# A minibinder against a MarR family regulator

The target was a MarR family transcriptional regulator from Pseudomonadota, one of a widespread group of bacterial DNA-binding proteins. Its site was a mostly helical surface mixing nonpolar, polar and charged side chains.

Target sequence: MGITTKRVDAKSSPAGPAASEQDLLGGRVCTNSALRLAARRLGQLYDEALAPLGLKATQLALIIEIHQLTGADQQGPALQDLASRLAIQLSALTHALRPLVRDGIVELRHDAQDRRTKHGVLTPLGKTRLSEAMVRWAAANDRVEAVLGPASAASLRALADQVASDAFLVAYNAEN

The starting minibinder, 80 residues long: MTLEEKTAQFYKELIKNGQSDSSFFVVVMNASLAHDAAGDEKKFNGGKQVAKDYLRERNGLPKDLENKVDDYYQFVRKQD

Backbone model:
Amino acid sequence: MGITTKRVDAKSSPAGPAASEQDLLGGRVCTNSALRLAARRLGQLYDEALAPLGLKATQLALIIEIHQLTGADQQGPALQDLASRLAIQLSALTHALRPLVRDGIVELRHDAQDRRTKHGVLTPLGKTRLSEAMVRWAAANDRVEAVLGPASAASLRALADQVASDAFLVAYNAEN
Amino acid sequence: MTLEEKTAQFYKELIKNGQSDSSFFVVVMNASLAHDAAGDEKKFNGGKQVAKDYLRERNGLPKDLENKVDDYYQFVRKQD
């Protein structure tokens, strides 16, 4: 019904009844709702595993990408390349990097040839934190796979990859 | 043999010996970080020992798998 209108000034953020559309779809049949709930639950579990290190799962993902994109000369990736790899805007990346820079995990350095370009570099603390975080992540991930079963976990990832693929989008658009 | 091919062979050995995909990612990431310390023998060997202790704690580290870990770390160490 139309009362879901955002009340501009209203206090109607009631923990009221679910929206009619959500009731109709039942949550179980809406693929998007199911995936969002699953991602939220898994993110919470991984965040809990990483909490003793002061990291969130999204921060670990950033640290991993910086390491993976760091060349043999130990020059970290340009932030533009890192943002492109992550499929996010540079401003969003810069915002996400702030706590990692503040905490001494990541350092930003100007490119020697183009001072408008910055590179993200893992510090020695950052490399240590990555190693520690991977162990904690692995413990959580092993528990997730034990609860789901390894085959079910692999199938879930494969289906998620399929939905995220260009081939899926092409096929979806071809279905009038 | 490329690093990708060597890593794929190592994956098969880990799985054959009952280790998980997660354990594989931990050890490979640790080997990559140990490569960064290749000029410091103590740090390199320390990182390798952490990986071995991790695997032992998770699902055991029989001698033939331990030899494969040593082989993988040495291969990674020699990469540019």
């Amino acid at each position: 019904m139309g009362i879901t209108t955002k009340r501009v000034d209203a206090k109607s953020s009631p923990a009221g009844p679910a929206a009619s559309e959500q009731d109709l779809l039942g949550g179980r049949v809406c693929t998007n709702s199911a995936l969002r709930l699953a991602a939220r639950r898994l993110g919470q579990l991984y965040d809990e595993a990483l909490a003793p290190l002061g990291l969130k799962a999204t921060q670990l993902a950033l640290i991993i990408e910086i390491h993976q994109l760091t060349g043999a000369d130990q020059q970290g990736p340009a932030l533009q390349d890192l943002a492109s790899r992550l499929a996010i805007q540079l401003s969003a990346l810069t915002h996400a990097l702030r706590p990692l820079v503040r905490d001494g995990i990541v350092e930003l350095r100007h490119d020697a040839q183009d001072r408008r370009t910055k590179h993200g570099v893992l510090t020695p603390l950052g490399k240590t934190r990555l190693s520690e975080a991977m162990v904690r992540w692995a413990a959580a991930n092993d528990r997730v796979e034990a609860v789901l079963g390894p085959a079910s976990a692999a199938s879930l990832r494969a289906l998620a990859d399929q939905v995220a693929s260009d081939a899926f989008l092409v096929a979806y658009n071809a279905e009038n | 043999m490329t690093l990708e091919e060597k890593t794929a062979q190592f994956y098969k050995e880990l799985i054959k010996n009952g280790q998980s995909d997660s354990s594989f990612f931990v050890v490979v990431m640790n080997a990559s970080l140990a490569h960064d310390a290749a000029g410091d023998e103590k740090k390199f060997n320390g990182g390798k020992q952490v990986a071995k202790d991790y695997l032992r704690e998770r699902n055991g580290l029989p001698k033939d798998l331990e030899n494969k870990v040593d082989d993988y770390y040495q291969f990674v160490r020699k990469q540019d």

All structures and binding outcomes described here were computed, not measured.

The binder's second helix lay along the target's helical stretch from Lys127 to Asp142 and also reached the target's His67 and Gln74. Each variant was made from, and compared with, the best design so far, called the parent.

## The second helix near the target's Trp137 and Val135

Phe25→Gln was expected to improve binding greatly. Both side chains rested against the target's Trp137, so that contact did not require an aromatic partner. Elsewhere, the binder's Met29 reached the target's Ile64, and the binder's Tyr54 gained packing against target Ala138 and a hydrogen bond to Asp142. The slimmer, more flexible glutamine may have let the binder settle closer. This variant became the parent.

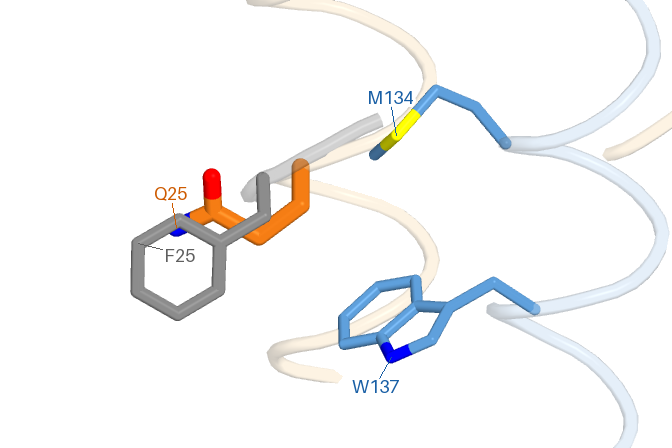
Phe25→Gln beside the target's Met134 and Trp137, with the old side chain in gray, the new one in orange and target residues in blue. Here and below, any dashes link polar atoms that lie close in one sampled model; the text goes by what most predictions agree on, which may be fewer bonds.

The Val26→Phe variant's predicted engagement with the target faded sharply. Phenylalanine met the target's Met134 and Val135, as valine had, but the binder's Tyr54 lost its hydrogen bond to target Asp142. The ring was probably too bulky for this spot and disturbed the fit nearby, and Val26 was kept.

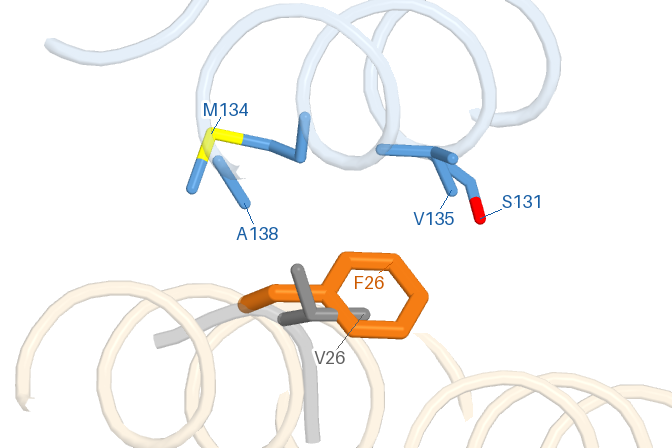
Val26→Phe with the target's Ser131, Met134, Val135 and Ala138.

## The third helix and the C-terminus

The modelled interaction between the target and the Arg58→Glu + Asp80→Glu variant was essentially unaffected. On the binder's third helix, Arg58 had formed a salt bridge with the target's Asp142, and glutamate put a like charge there instead. The terminal residue 80 only grazed target Ala72 in either form. The binder's Asn30 also lost its hydrogen bond to target Ser131, and its Tyr54 let go of target Ala138 and Asp142. The contacts did not explain why these losses cost so little. The parent was retained.

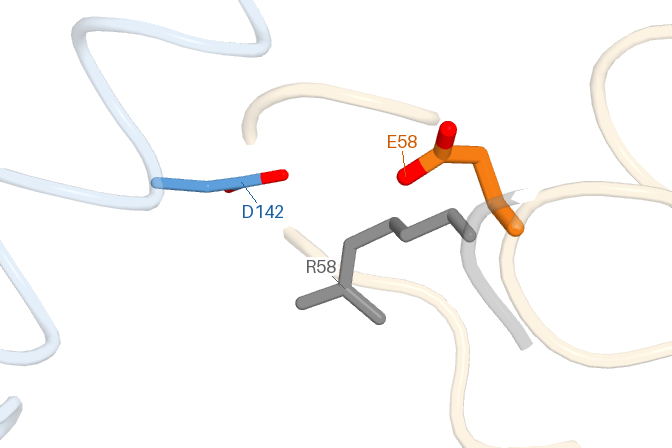
Arg58→Glu next to the target's Asp142.

## The middle of the second helix

The predicted effect of Met29→Gln + Asp80→Ala on binding was strongly detrimental. The binder's Met29 had spanned the target's Ile64, His67, Leu130 and Met134, whereas glutamine kept only Leu130 and Met134. Residue 80 still just brushed target Ala72, and the binder's Asn30 and Tyr54 lost the same contacts as in the preceding variant. A polar amide in a largely nonpolar pocket was a plausible cause, although neither mutation was tested alone. Neither was kept.

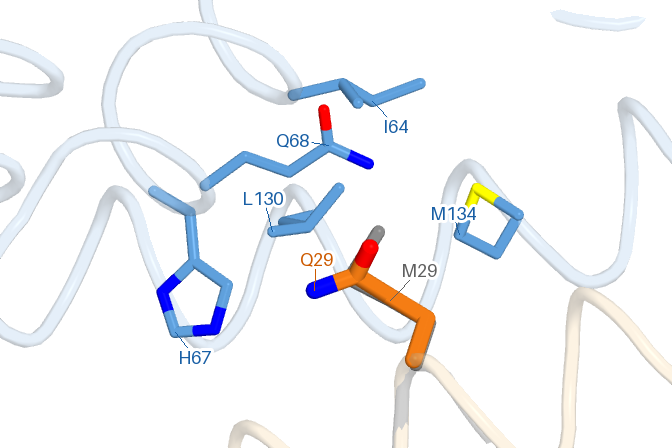
Met29→Gln among the target's Ile64, His67, Gln68, Leu130 and Met134.

Asn30→Tyr was expected to leave binding about as it was. Asparagine had hydrogen-bonded to the target's Ser131, while tyrosine bonded to that residue's backbone and also lay against it. Meanwhile, the binder's Tyr54 lost its contacts with target Ala138 and Asp142. The gain and the losses may have cancelled, and the parent stayed the same.

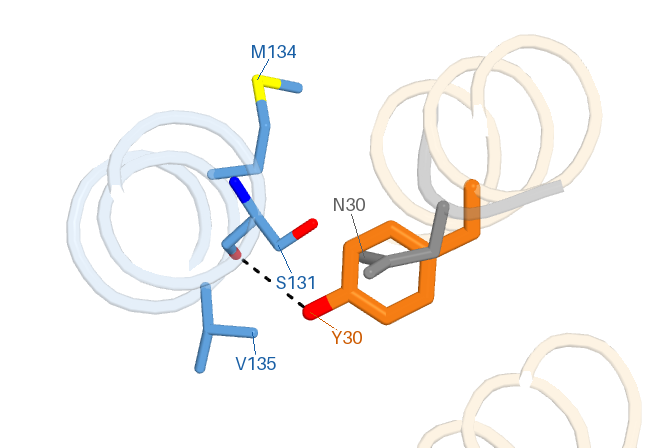
Asn30→Tyr with the target's Ser131, Met134 and Val135.

The Met29→Leu variant's engagement with the target was predicted to fade. Leucine held on to the target's Leu130 and Met134 but lost Ile64 and His67. Since leucine is also hydrophobic, the result pointed to shape: methionine's longer, unbranched chain could probably reach across the pocket in a way that leucine could not. Met29 remained.

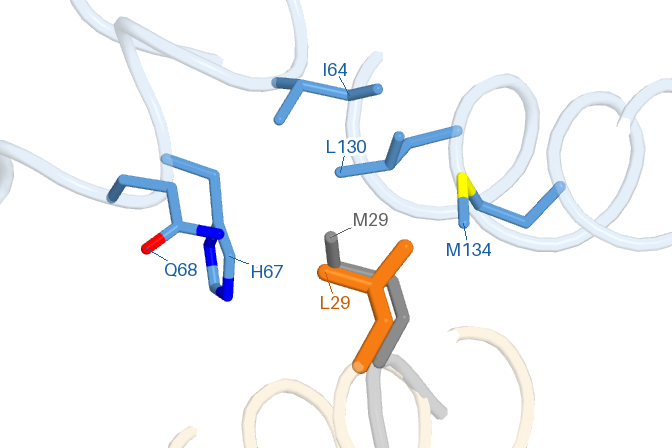
Met29→Leu among the target's Ile64, His67, Gln68, Leu130 and Met134.

The computed interaction between the target and the Val26→Ile variant suffered badly. Valine had nestled against the target's Met134 and Val135, but this variant could not be placed reliably on the target, leaving no new contacts to interpret. Isoleucine is only one carbon larger than valine. Together with the phenylalanine result, this suggested very little spare room at binder position 26, where valine stayed.

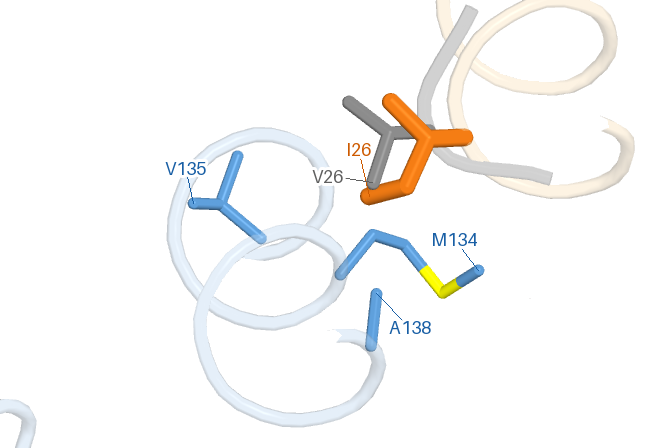
Val26→Ile with the target's Met134, Val135 and Ala138.

The effect of Met29→Leu + Asn30→Ser on predicted binding was severely detrimental. Leucine touched the target's His67, Leu130 and Met134 but missed Ile64, and serine made no lasting contact to replace the hydrogen bond to target Ser131. The binder's Tyr54 also lost target Ala138 and Asp142. The pair fared worse than Met29→Leu alone, which suggested that shortening residue 30 added a cost, at least alongside leucine. The parent was unchanged.

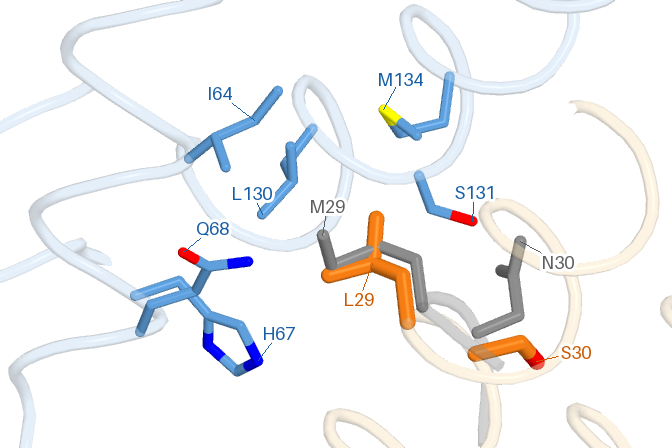
Met29→Leu + Asn30→Ser with the target's Ile64, His67, Leu130, Ser131 and Met134.

## Behind the interface, in the first helix

Phe10→Ile was expected to improve binding. Neither side chain at this position in the binder's first helix made a persistent contact with the target, so the contacts offered no explanation. One possibility was that isoleucine changed how the binder's own helices packed, and so how they presented the binding face. The mutation joined Gln25 in the new parent.

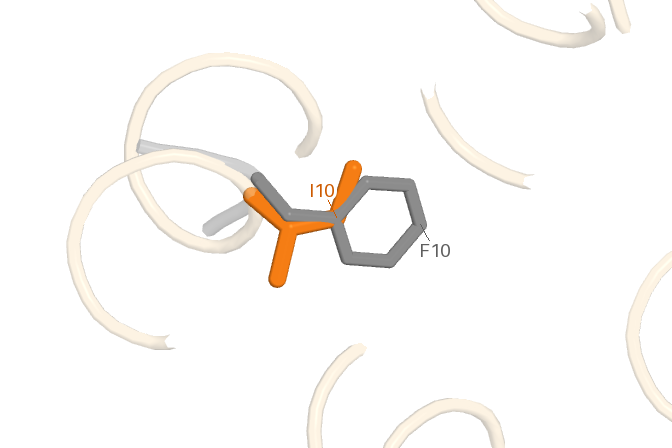
Phe10→Ile in the binder, with no target residue near enough to be drawn.

## Along the second helix, from the target's His67 to Asp142

The Ser32→Asp variant's modelled engagement with the target weakened. Serine had both hydrogen-bonded to the target's His67 and packed against it, whereas aspartate scarcely reached it. Aspartate can pair with histidine, but here the small, neutral hydroxyl apparently fitted better than a carboxylate, which is costly to remove from water. Ser32 was retained.

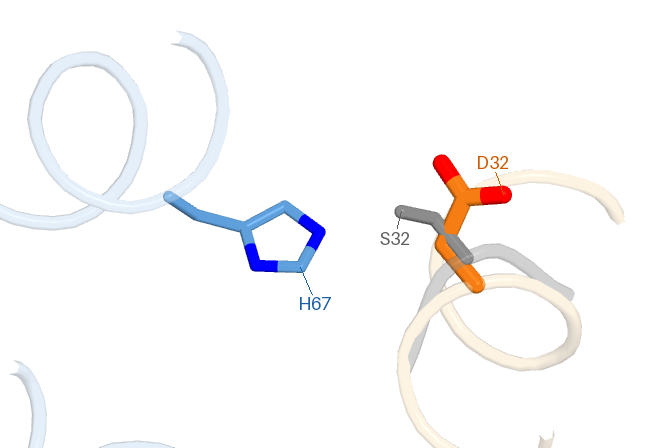
Ser32→Asp beside the target's His67.

The interaction between the target and the Gln25→Gly + Asp36→Tyr variant was predicted to suffer greatly. Glycine gave up the contact with the target's Trp137 and only skimmed Met134. The binder's Asp36 had made a hydrogen bond to target Gln74 and a salt bridge with Lys127, which tyrosine exchanged for packing against target His67 and Gln74. The lost packing at position 25, glycine's tendency to destabilize helices and the lost charge pair could each have contributed. Both mutations were dropped.

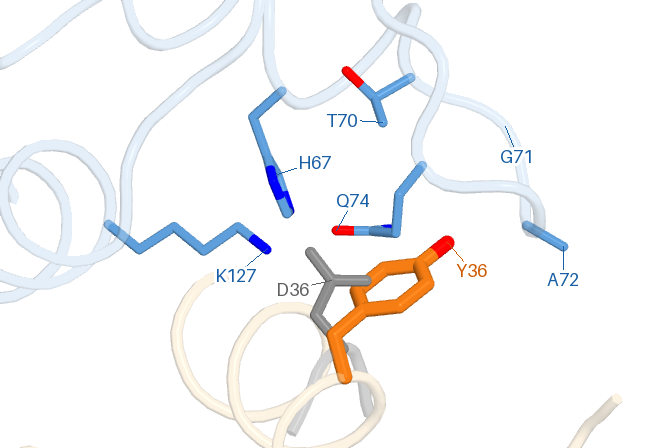
Asp36→Tyr with nearby target residues, including His67, Gln74 and Lys127.

The computed effect of Ser22→Leu + Met29→Ile on binding was highly unfavorable. In the parent, Ser22 sat against the target's Trp137 and Ala138 and hydrogen-bonded to its Asn141 and Asp142, while Met29 filled the pocket between target Ile64 and Met134. No trustworthy bound arrangement emerged for the variant. Leucine's side chain cannot make serine's hydrogen bonds, and isoleucine lacks methionine's reach, so either or both could have been responsible. Neither was carried forward.

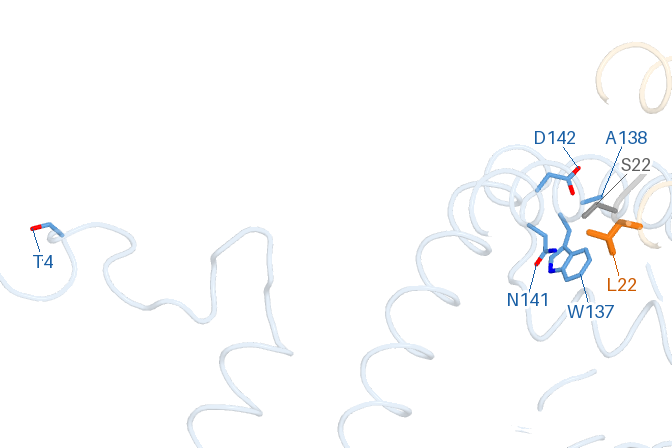
Ser22→Leu with target residues including Trp137, Ala138, Asn141 and Asp142.

Leu33→Glu was expected to weaken binding greatly. The binder's leucine had been tucked among the target's His67, Lys127, Leu130 and Ser131, and the variant's position on the target was too uncertain to describe. Although the nearby lysine offered an opposite charge, this spot probably depended on nonpolar packing, which a lysine's hydrocarbon stem can also support. Leu33 stayed.

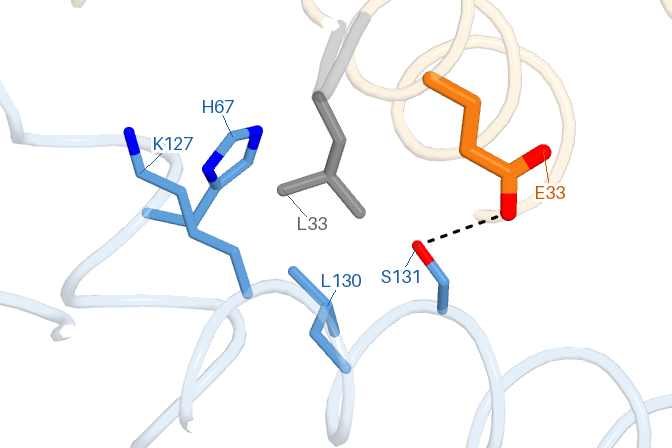
Leu33→Glu among the target's His67, Lys127, Leu130 and Ser131.

## The flank formed by binder position 30 and the third helix

The Asn30→Ser + Arg58→Ser variant's predicted engagement with the target faded. Neither serine kept steady contact, so the hydrogen bond to the target's Ser131 and the salt bridge with its Asp142 both disappeared. A new hydrogen bond from the binder's Asp36 to target His67 did not compensate. Loss of Arg58 had been tolerated earlier, while Ser30 had deepened a decline, so position 30 was the likelier cause, though this variant could not separate them. The parent was kept.

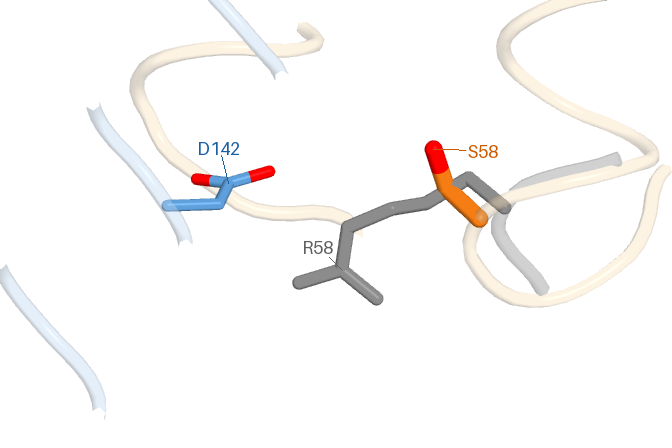
Arg58→Ser near the target's Asp142.

The modelled interaction between the target and the Asn30→Leu + Tyr54→His variant benefited. Leucine traded the hydrogen bond to the target's Ser131 for packing against Ser131 and Met134. Histidine only lightly touched target Val135 and Ala138, where tyrosine had packed against both and hydrogen-bonded to Asp142. Leucine may have extended the binder's nonpolar face, or the smaller histidine may have eased the fit, but neither mutation was tested alone. Both were carried forward.

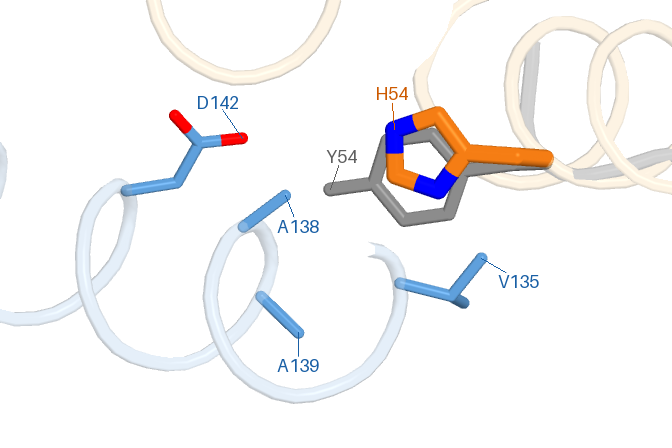
Tyr54→His with the target's Val135, Ala138, Ala139 and Asp142.

## The interface as a whole

The best design combined Phe10→Ile + Phe25→Gln + Asn30→Leu + Tyr54→His, and its predicted binding was far better than that of the start.

Its sequence: MTLEEKTAQIYKELIKNGQSDSSFQVVVMLASLAHDAAGDEKKFNGGKQVAKDHLRERNGLPKDLENKVDDYYQFVRKQD

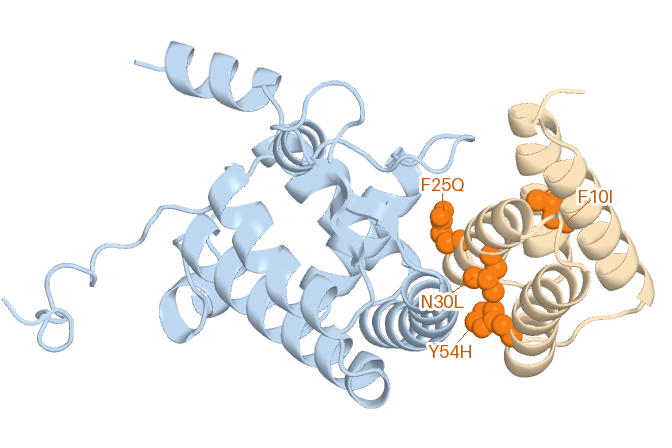
The whole final complex, with the target in pale blue, the binder in pale orange and the side chains that differ from the start as orange spheres.

The predictions favored a binder whose second helix carried the interface through a closely fitted nonpolar center: a small valine at 26, a long, flexible methionine at 29 and a leucine at 33. Around it, they favored glutamine over phenylalanine at 25, against the target's Trp137, and a small hydroxyl at 32, against its His67. The binder's Ser22 and Asp36 supplied polar contacts at either end, although each was changed only alongside another mutation. Isoleucine at 10 was also preferred, as was leucine at 30 paired with histidine at 54, while the third helix's polar contacts with target Asp142 appeared dispensable.

The changes to avoid, according to the predictions, were extra bulk at binder position 26, branched or polar replacements at 29, negative charge at 32 or 33, and probably a side chain as short as serine at 30.